Engineer: The target is an Immunity protein 30 domain-containing protein from Flavobacteriaceae: MEKYLQPIKDFIKKNKEDLDETEFICLQYEVTDQMEADKIGFEAVESILKLMEENPLVEFGTPGPFTHFIENFYTEKQQDYINLVKQSVAEKPTIHTIWLLHRIINGSENEKATILIEILKSISKNTEIQQEIRDVANNFLEYQEKKD

The starting antibody Fv, numbered sequentially along each chain, is: VH: DVQLQESGPSLVKPSQTLSLTCSVTGDLKSVPAWSWIRKFPGNRLEYMGYVLSETFKFYNPSLKSRISITRDTSKNQYYLDLNSVTTEDTATYYCANEELDYWGQGTLVTVSA VL: DIVLTQSPATLSVTPGNSVSLSCRASQSSNSYLHWYQQKSHESPRLLIKAALLLLSGIPSRFSGSGSGTDFTLSINSVETEDFGMYFCQQNHFDLVTFGGGTKLEIK

Predicted complex (target, then binder):
């Protein structure tokens, strides 16, 4: 996995103050295309989540090729995927991984959704978490209230 | 390349269900989620929602429980069902990918008695 | 929800002149702002991604600028093929919203 993700890490490091979003997304597509060609599977999910955890305020697209790549496993390895995202968000929340969790909430039945929403509430109330991340959690909590 | 084509009835009566199909050709693996958007008379665009899988989806709250978006991966087709339509649902309906950079041609649906 | 307010609603221009179209967001978000062109009987066409980034095949007379809540699409030396509707689009994560559009028409 490092072979595929190192160019992404290098790009973010080199462009910390001036991240070109189109160049970044194009690089992500090149990487996911190569991963697909090499038949990289579910093992990528943890590594991609770790990449996002290390860059908590970086947007990886709307939602972008990494998101599409890992969400392909939702159907065949649903519980494992949910557990990894849930654990990632609970331990090291980021603006992008909270969005991954919210997409899971939107597809979940009421009982499971309620449990996952509690993670968003915990993030929202934790003043040690960066305000930008808490704002994202609050926006998703507002959406869930409106849906009702 | 990815190409999209909407199909379905051009005229629907009030209180019925509007049902449309989006047929997709090309490289489907690079674009796993698909959206529906509509344009009302007067040029207002409204995002309706997306589907990734049978259970992984999002609907615009403004449509509440009237909307269903589904897929059939064996046919490379995506479906929109909008129930209990009124004349206010008259619009051109588009399918597009989630990132909204691939759009179908659109299909005009008129809701009229 | 993020409300996008486009102004003016209609902009009349003589070909060869330059114009600027405005899009104002009700709040800043961590989502990208995009610009679309739609001509009569056609589907929307993405012109500019992430406020600034001209898509391949779009003429260089189009440019985007802005950040936060205020965004501008500029067309230098408008050509007759540029007339039509222009929309801005932003998402609040999953919920996509569009501006009300600006109609660019011949003066």
């Amino acid at each position: 996995m490092e072979k595929y993700l190192q160019p992404i890490k290098d790009f973010i490091k080199k462009n910390k103050e001036d991240l070109d979003e189109t160049e970044f997304i194009c690089l992500q597509y090149e990487v996911t295309d190569q991963m697909e060609a090499d038949k990289i599977g579910f093992e990528a999910v943890e590594s991609i989540l770790k990449l996002m955890e290390e860059n908590p305020l970086v947007e990886f697209g709307t939602p972008g090729p990494f998101t599409h790549f890992i969400e392909n496993f939702y159907t065949e390895k649903q519980q494992d995927y949910i557990n990894l995202v849930k654990q990632s968000v609970a331990e090291k929340p980021t603006i992008h991984t909270i969005w991954l969790l919210h997409r899971i909430i939107n597809g979940s039945e009421n009982e499971k959704a309620t449990i996952l929403i509690e993670i968003l509430k915990s993030i929202s109330k934790n003043t040690e978490i960066q305000q930008e991340i808490r704002d994202v959690a609050n926006n998703f909590l507002e959406y869930q209230e409106k849906k009702d | 390349d990815v190409q999209l084509q909407e199909s379905g009835p051009s005229l629907v009566k009030p209180s019925q269900t509007l049902s449309l199909t989006c047929s997709v050709t090309g490289d489907l693996k690079s674009v796993p989620a698909w959206s529906w958007i509509r344009k009302f008379p007067g040029n207002r665009l409204e995002y309706m929602g997306y589907v990734l899988s049978e259970t992984f989806k999002f609907y615009n709250p403004s449509l509440k429980s009237r909307i269903s978006i589904t897929r059939d991966t064996s046919k490379n087709q995506y479906y929109l069902d909008l129930n209990s339509v009124t004349t206010e649902d008259t619009a051109t309906y588009y399918c597009a990918n989630e990132e909204l950079d691939y759009w179908g041609q659109g299909t005009l649906v008129t809701v009229s008695a | 929800d993020i409300v996008l307010t486009q102004s003016p609603a209609t902009l009349s221009v003589t070909p060869g002149n330059s114009v600027s179209l405005s899009c104002r967001a009700s709040q800043s978000s961590n989502s990208y702002l995009h610009w679309y062109q739609q001509k009569s009987h056609e589907s929307p066409r993405l012109l500019i991604k992430a406020a600034l980034l001209l898509l391949s095949g779009i003429p260089s007379r189009f440019s985007g600028s802005g950040s936060g809540t205020d965004f501008t699409l500029s067309i230098n030396s408008v050509e007759t093929e540029d007339f039509g509707m222009y929309f801005c689009q932003q998402n609040h994560f999953d919920l996509v919203t569009f501006g009300g559009g600006t109609k660019l028409e011949i003066k």

Analyst: Nothing here is measured; all structures and effects on binding are a model's predictions.

Engineer: With H: and L: marking the antibody's heavy and light chains, and target residues unprefixed, what about aspartate in place of H:Glu99 and asparagine in place of L:Phe93?

Analyst: Computed binding goes down. The glutamate lay against His68 and hydrogen-bonded to Gly64's backbone, while the phenylalanine met hydrophobic Trp99, Val136 and Phe140. The new pose is uncertain, but polar asparagine probably suits that patch poorly.

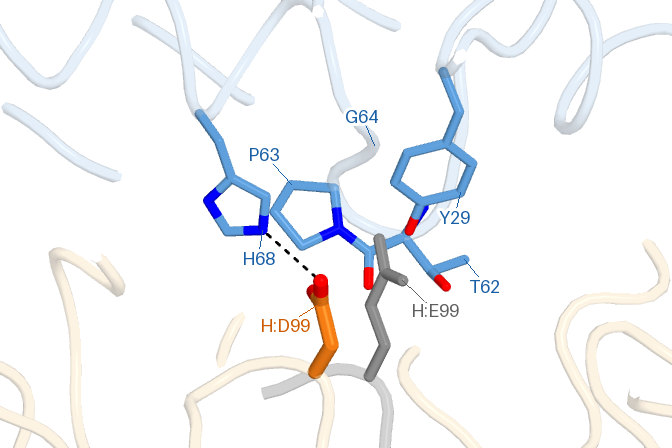
Aspartate in place of H:Glu99 near Gly64 and His68, with the old side chain gray, the new orange and the target blue. Only one of the repeated predictions is pictured each time, with dashes for its possible hydrogen bonds; the discussion ignores those that don't recur across predictions.

Engineer: And glycine in place of H:Tyr50, with tryptophan in place of L:Asp94?

Analyst: These are expected to hurt badly. Both original residues held Arg103, the tyrosine by a hydrogen bond and the aspartate by a salt bridge; the aspartate also bonded to Trp99. No reliable pose emerges, perhaps because neither newcomer complements the arginine's charge.

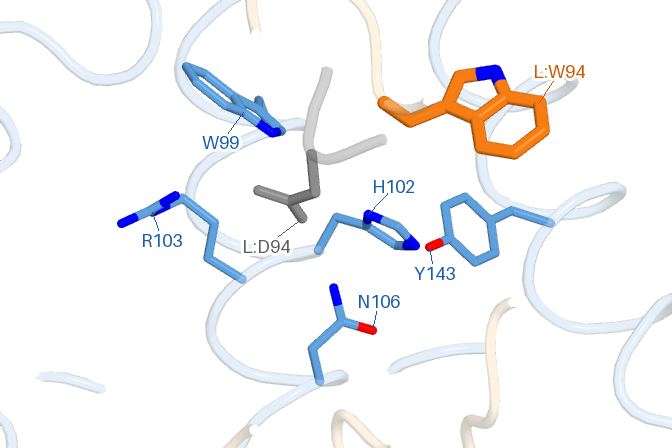
Tryptophan in place of L:Asp94, near Trp99 and Arg103.

Engineer: What about aspartate in place of H:Ser53, arginine in place of H:Glu99 and tryptophan in place of L:Phe93?

Analyst: Computed binding hardly moves. The aspartate hydrogen-bonds to Thr75, and tryptophan extends the hydrophobic contact to Ile95. The arginine keeps His68 but loses the Gly64 bond, so gains and losses may cancel. We keep the starting design.

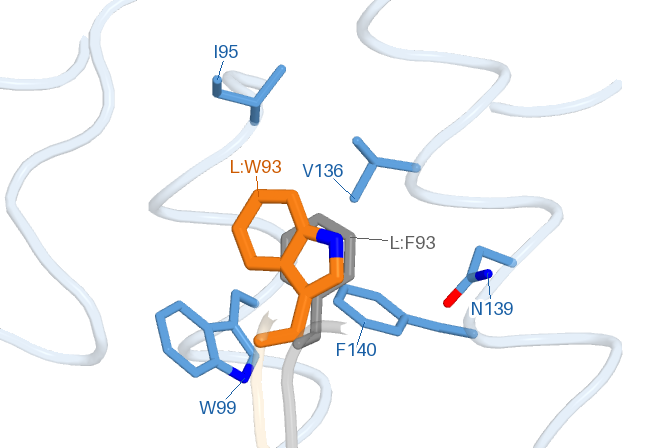
Tryptophan in place of L:Phe93, among Ile95, Trp99, Val136 and Phe140.

Engineer: Suppose we put lysine in place of H:Phe56 and phenylalanine in place of H:Tyr59?

Analyst: Computed binding falls steeply, and the pose becomes uncertain. H:Phe56 nestled among Glu71, Tyr74, Arg103 and Ile104, where lysine would bring positive charge near the arginine. H:Tyr59 bonded to Tyr143 through its backbone, which phenylalanine retains, so lysine is the likelier cause.

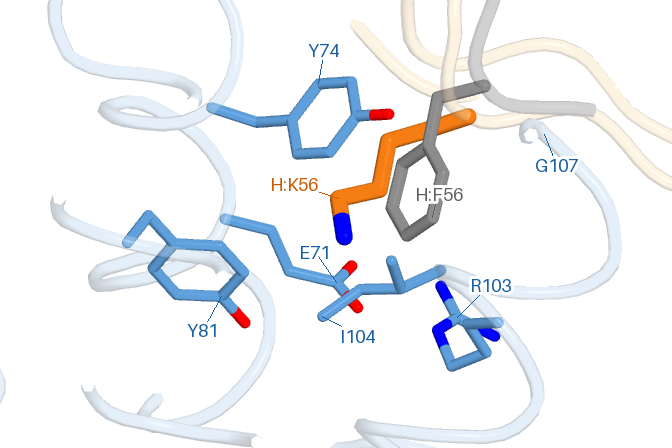
Lysine in place of H:Phe56, overlaid on the earlier pose near Tyr74 and Arg103.

Engineer: How about arginine in place of H:Ala33, serine in place of H:Thr55 and glutamate in place of L:Leu53?

Analyst: This set is expected to help, and becomes the best design so far. Where alanine had no stable contact, arginine reaches a salt bridge with Glu71 and hydrogen bonds to Asn72 and His68's backbone, despite positive Arg103 nearby. Serine bonds to Tyr74 and Gln78, which threonine only brushed, and glutamate keeps leucine's contact with Thr22. The new polar bonds plausibly explain the gain, though no replacement is isolated.

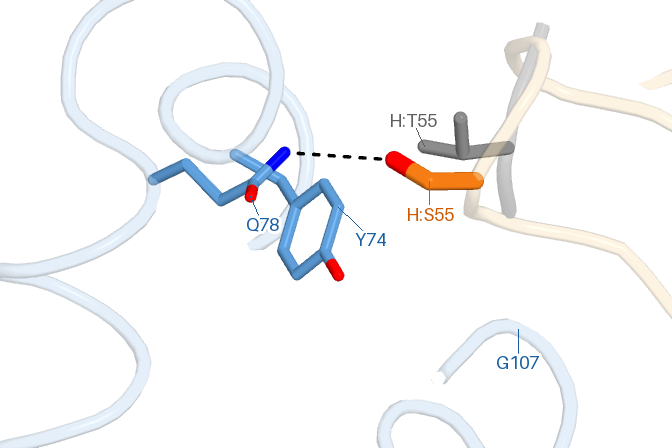
Serine in place of H:Thr55, near Tyr74 and Gln78.

Engineer: From there, what about alanine in place of H:Phe58 and threonine in place of L:Asp94?

Analyst: Computed binding drops sharply, with no trustworthy pose. Alanine removes the ring that rested against Tyr143, and neutral threonine cannot form the salt bridge with Arg103. Either could matter.

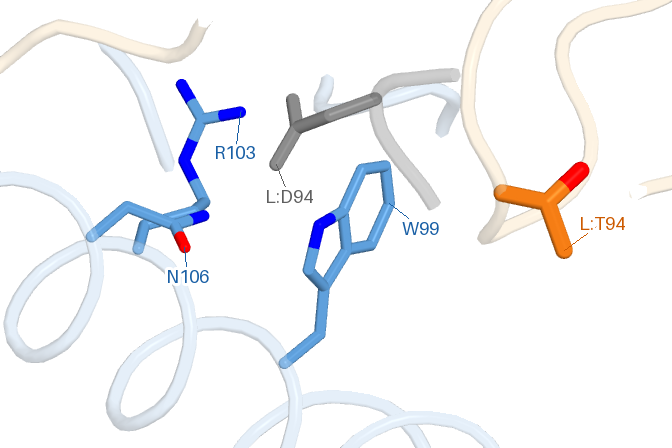
Threonine in place of L:Asp94, overlaid on the earlier pose near Trp99 and Arg103.

Engineer: And isoleucine in place of H:Arg33, asparagine in place of L:Phe93 and glutamate in place of L:Asp94?

Analyst: They are expected to hurt greatly. Isoleucine cannot make arginine's bonds to Glu71 and Asn72, and asparagine removes the ring beside Trp99. Glutamate keeps the charge, but with the pose unresolved, its own effect is unclear.

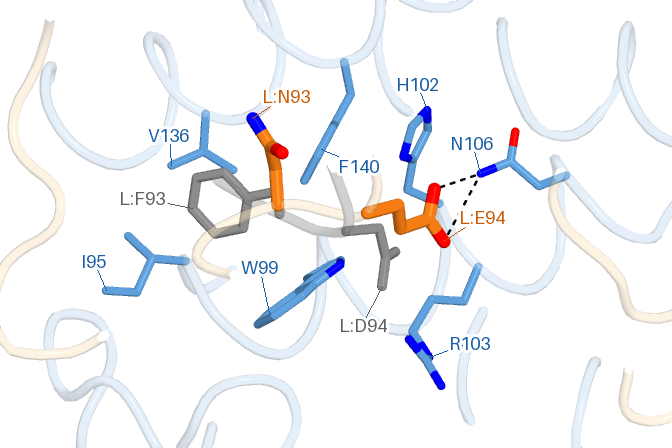
Glutamate in place of L:Asp94 and asparagine in place of L:Phe93, near Trp99, Arg103 and Phe140.

Engineer: What happens with serine in place of H:Val31 and valine in place of L:Tyr32?

Analyst: Computed binding goes up, making this the best design so far. Serine gives up a faint touch on Asn72. Valine keeps Glu21 but loses tyrosine's reach to Glu59, Gly61 and Thr62, while L:Asn30 picks up Glu59 and L:Ala50 meets Thr22. These contacts do not readily explain the gain.

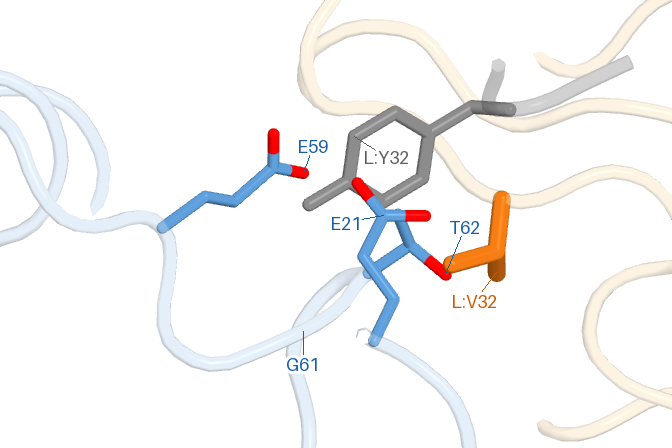
Valine in place of L:Tyr32, near Glu21, Glu59 and Thr62.

Engineer: Then aspartate in place of H:Phe56, methionine in place of H:Phe58 and isoleucine in place of L:Leu52?

Analyst: Computed binding goes far down, and the antibody cannot be placed reliably. The rings that met Tyr74 and Tyr143 both go, and aspartate could repel Glu71. The leucine only grazed Thr22, so it probably matters less.

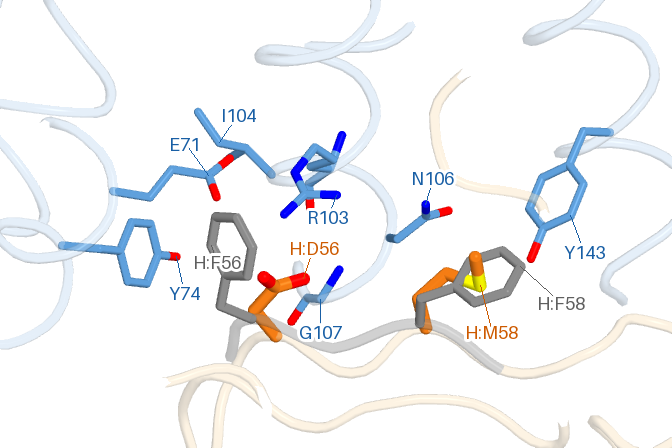
Aspartate in place of H:Phe56 and methionine in place of H:Phe58, overlaid on the earlier pose near Glu71, Tyr74 and Tyr143.

Engineer: What about valine in place of H:Leu52 and tyrosine in place of H:Phe56?

Analyst: The pair is expected to hurt considerably. Valine loses leucine's light touch on Glu71 and Tyr74. Tyrosine keeps those neighbours but loses Arg103, while H:Arg33 stops bonding to Asn72 and H:Ser55 to Tyr74. The added hydroxyl may not fit, though valine could contribute.

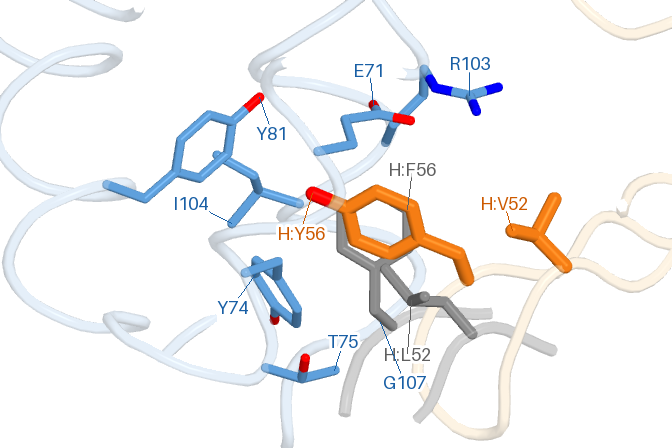
Tyrosine in place of H:Phe56 and valine in place of H:Leu52, near Glu71, Tyr74 and Arg103.

Engineer: And arginine in place of each of H:Lys29, H:Glu54 and L:Asp94?

Analyst: Computed binding plunges, leaving no dependable pose. The heavy-chain residues had little or no target contact. Reversing the charge at L:94 would turn attraction to Arg103 into repulsion, the likeliest explanation.

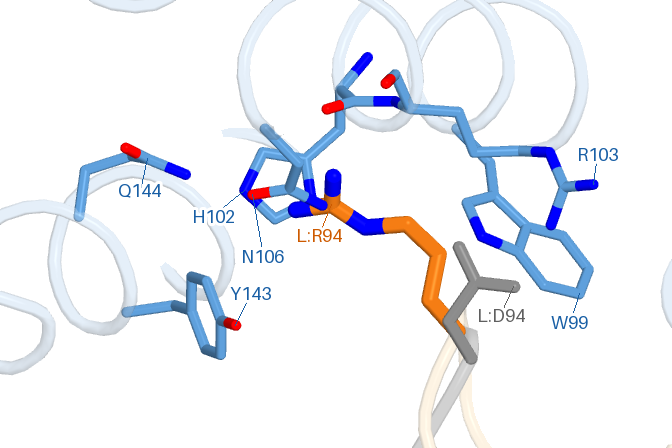
Arginine in place of L:Asp94, overlaid on the earlier pose near Trp99 and Arg103.

Engineer: How do proline in place of H:Leu52, threonine in place of H:Ser55 and aspartate in place of H:Glu98 fare?

Analyst: They are expected to hurt. Proline makes no lasting contact, and threonine touches Tyr74 without serine's hydrogen bonds. Aspartate loses glutamate's bond to His68 and salt bridge with Arg103, probably because it is too short.

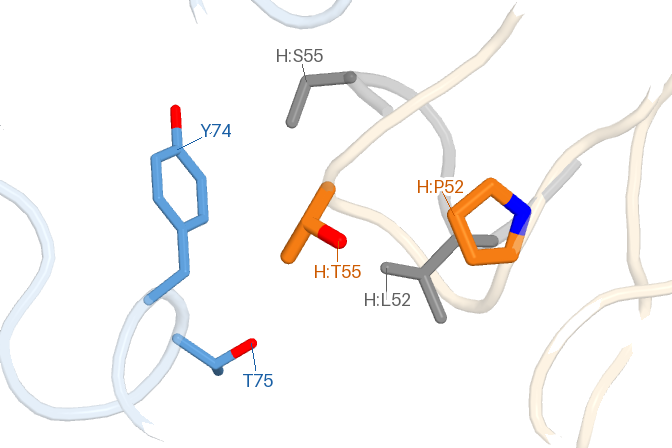
Threonine in place of H:Ser55 and proline in place of H:Leu52 near Tyr74 and Thr75, with the old binder overlaid on the new pose.

Engineer: What about leucine in place of H:Phe56, arginine in place of L:Asn30 and tyrosine in place of L:Phe93?

Analyst: Computed binding goes down. Leucine and tyrosine keep their predecessors' contacts, and arginine adds a salt bridge with Glu59. However, H:Ser55 loses side-chain bonds to Tyr74 and Gln78, and L:Ala50 its backbone bond to Thr22, which may outweigh that addition.

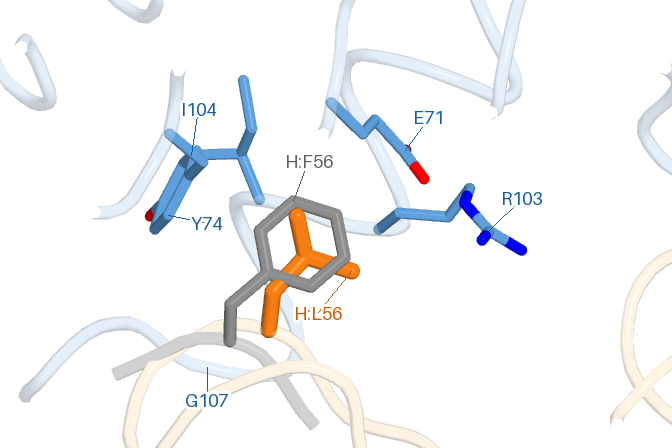
Leucine in place of H:Phe56, near Glu71, Tyr74 and Arg103.

Engineer: And valine in place of L:Ser29, glycine in place of L:Asn30 and tyrosine in place of L:Val32?

Analyst: These are expected to help, giving the best design so far. Position 29 stays clear of the target, and glycine gives up Glu59. The restored tyrosine spans Glu21, Glu59, Gly61 and Thr62, and L:His92 now bonds to Glu59, although H:Tyr50 loses its bond to Arg103. Since removing this tyrosine also accompanied a gain, its value may depend on its neighbours.

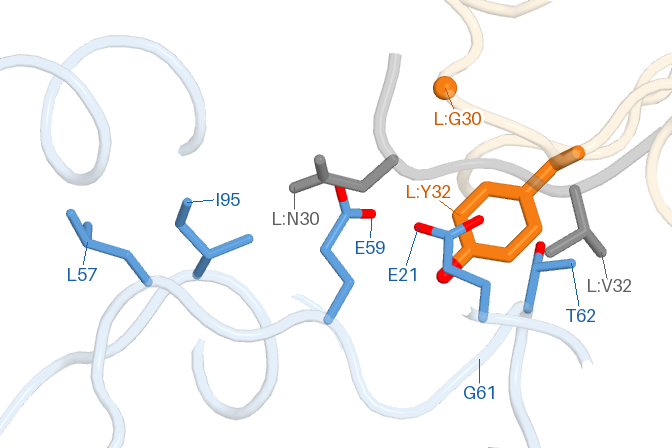
Tyrosine in place of L:Val32 and glycine in place of L:Asn30, near Glu21, Glu59 and Thr62.

Engineer: What about methionine in place of H:Trp34, aspartate in place of H:Glu99 and proline in place of L:Leu52?

Analyst: Computed binding is essentially unchanged, so these are not kept. Positions 34 and 52 have no stable target contact either way. Aspartate only skims His68, and H:Arg33 loses hydrogen bonds to His68 and Asn72, apparently at little cost. That hints that asparagine at L:93 drove the first design's decline.

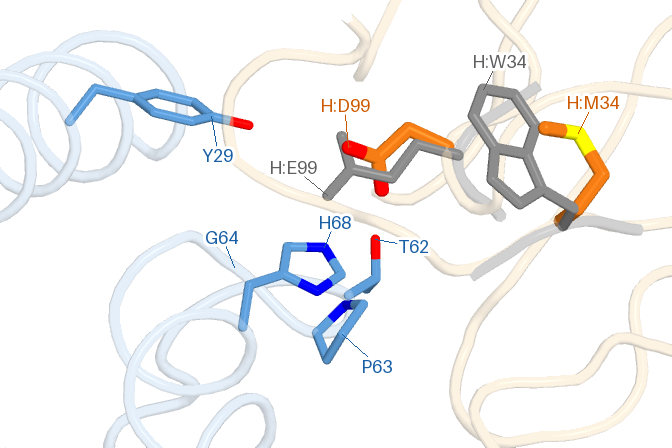
Aspartate in place of H:Glu99 near Thr62 and His68, in the design with methionine in place of H:Trp34.

Engineer: And aspartate in place of L:Asn91, with asparagine in place of L:Phe93?

Analyst: Computed binding goes down a long way. Aspartate retains a hydrogen bond to Thr62 but loses those involving backbone atoms. Asparagine scarcely reaches Trp99 and Phe140 and leaves Ile95 and Val136 altogether, probably sacrificing hydrophobic burial.

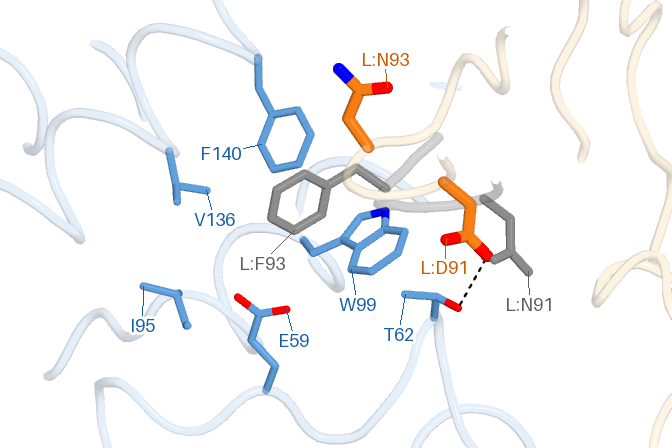
Asparagine in place of L:Phe93 and aspartate in place of L:Asn91, near Thr62, Trp99 and Phe140.

Engineer: Which design is best overall?

Analyst: The one carrying H:Ser31, H:Arg33, H:Ser55, L:Val29, L:Gly30 and L:Glu53, with computed binding far above the start and a confidently predicted interface: VH: DVQLQESGPSLVKPSQTLSLTCSVTGDLKSSPRWSWIRKFPGNRLEYMGYVLSESFKFYNPSLKSRISITRDTSKNQYYLDLNSVTTEDTATYYCANEELDYWGQGTLVTVSA VL: DIVLTQSPATLSVTPGNSVSLSCRASQSVGSYLHWYQQKSHESPRLLIKAALELLSGIPSRFSGSGSGTDFTLSINSVETEDFGMYFCQQNHFDLVTFGGGTKLEIK

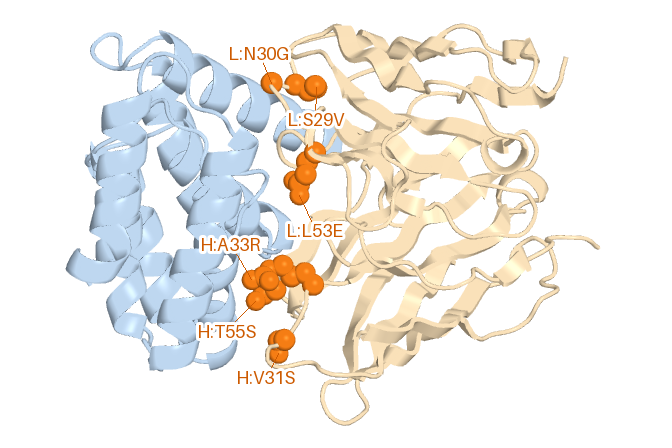
The final complex, with the target pale blue, the binder pale orange and side chains differing from the start as orange spheres.

Engineer: So what does this target want?

Analyst: The predictions favor an aromatic ring at L:93 against Trp99, Val136 and Phe140, and phenylalanines at H:56 beside Tyr74 and H:58 beside Tyr143. They favor acids near Arg103: glutamate at H:98 for its reach, and aspartate at L:94, which in the final pose bonds to Trp99, His102 and Asn106. Arginine at H:33 suits Glu71, and serine at H:55 suits Tyr74 and Gln78. L:Tyr32, L:Asn91 and L:His92 cover the loop from Glu59 to Thr62, while H:99 seems tolerant.

They argue against asparagine at L:93, losing the acid at L:94, shortening H:Glu98 and replacing H:Phe56, especially with a charged residue. Because the replacements came in groups, each preference remains an inference.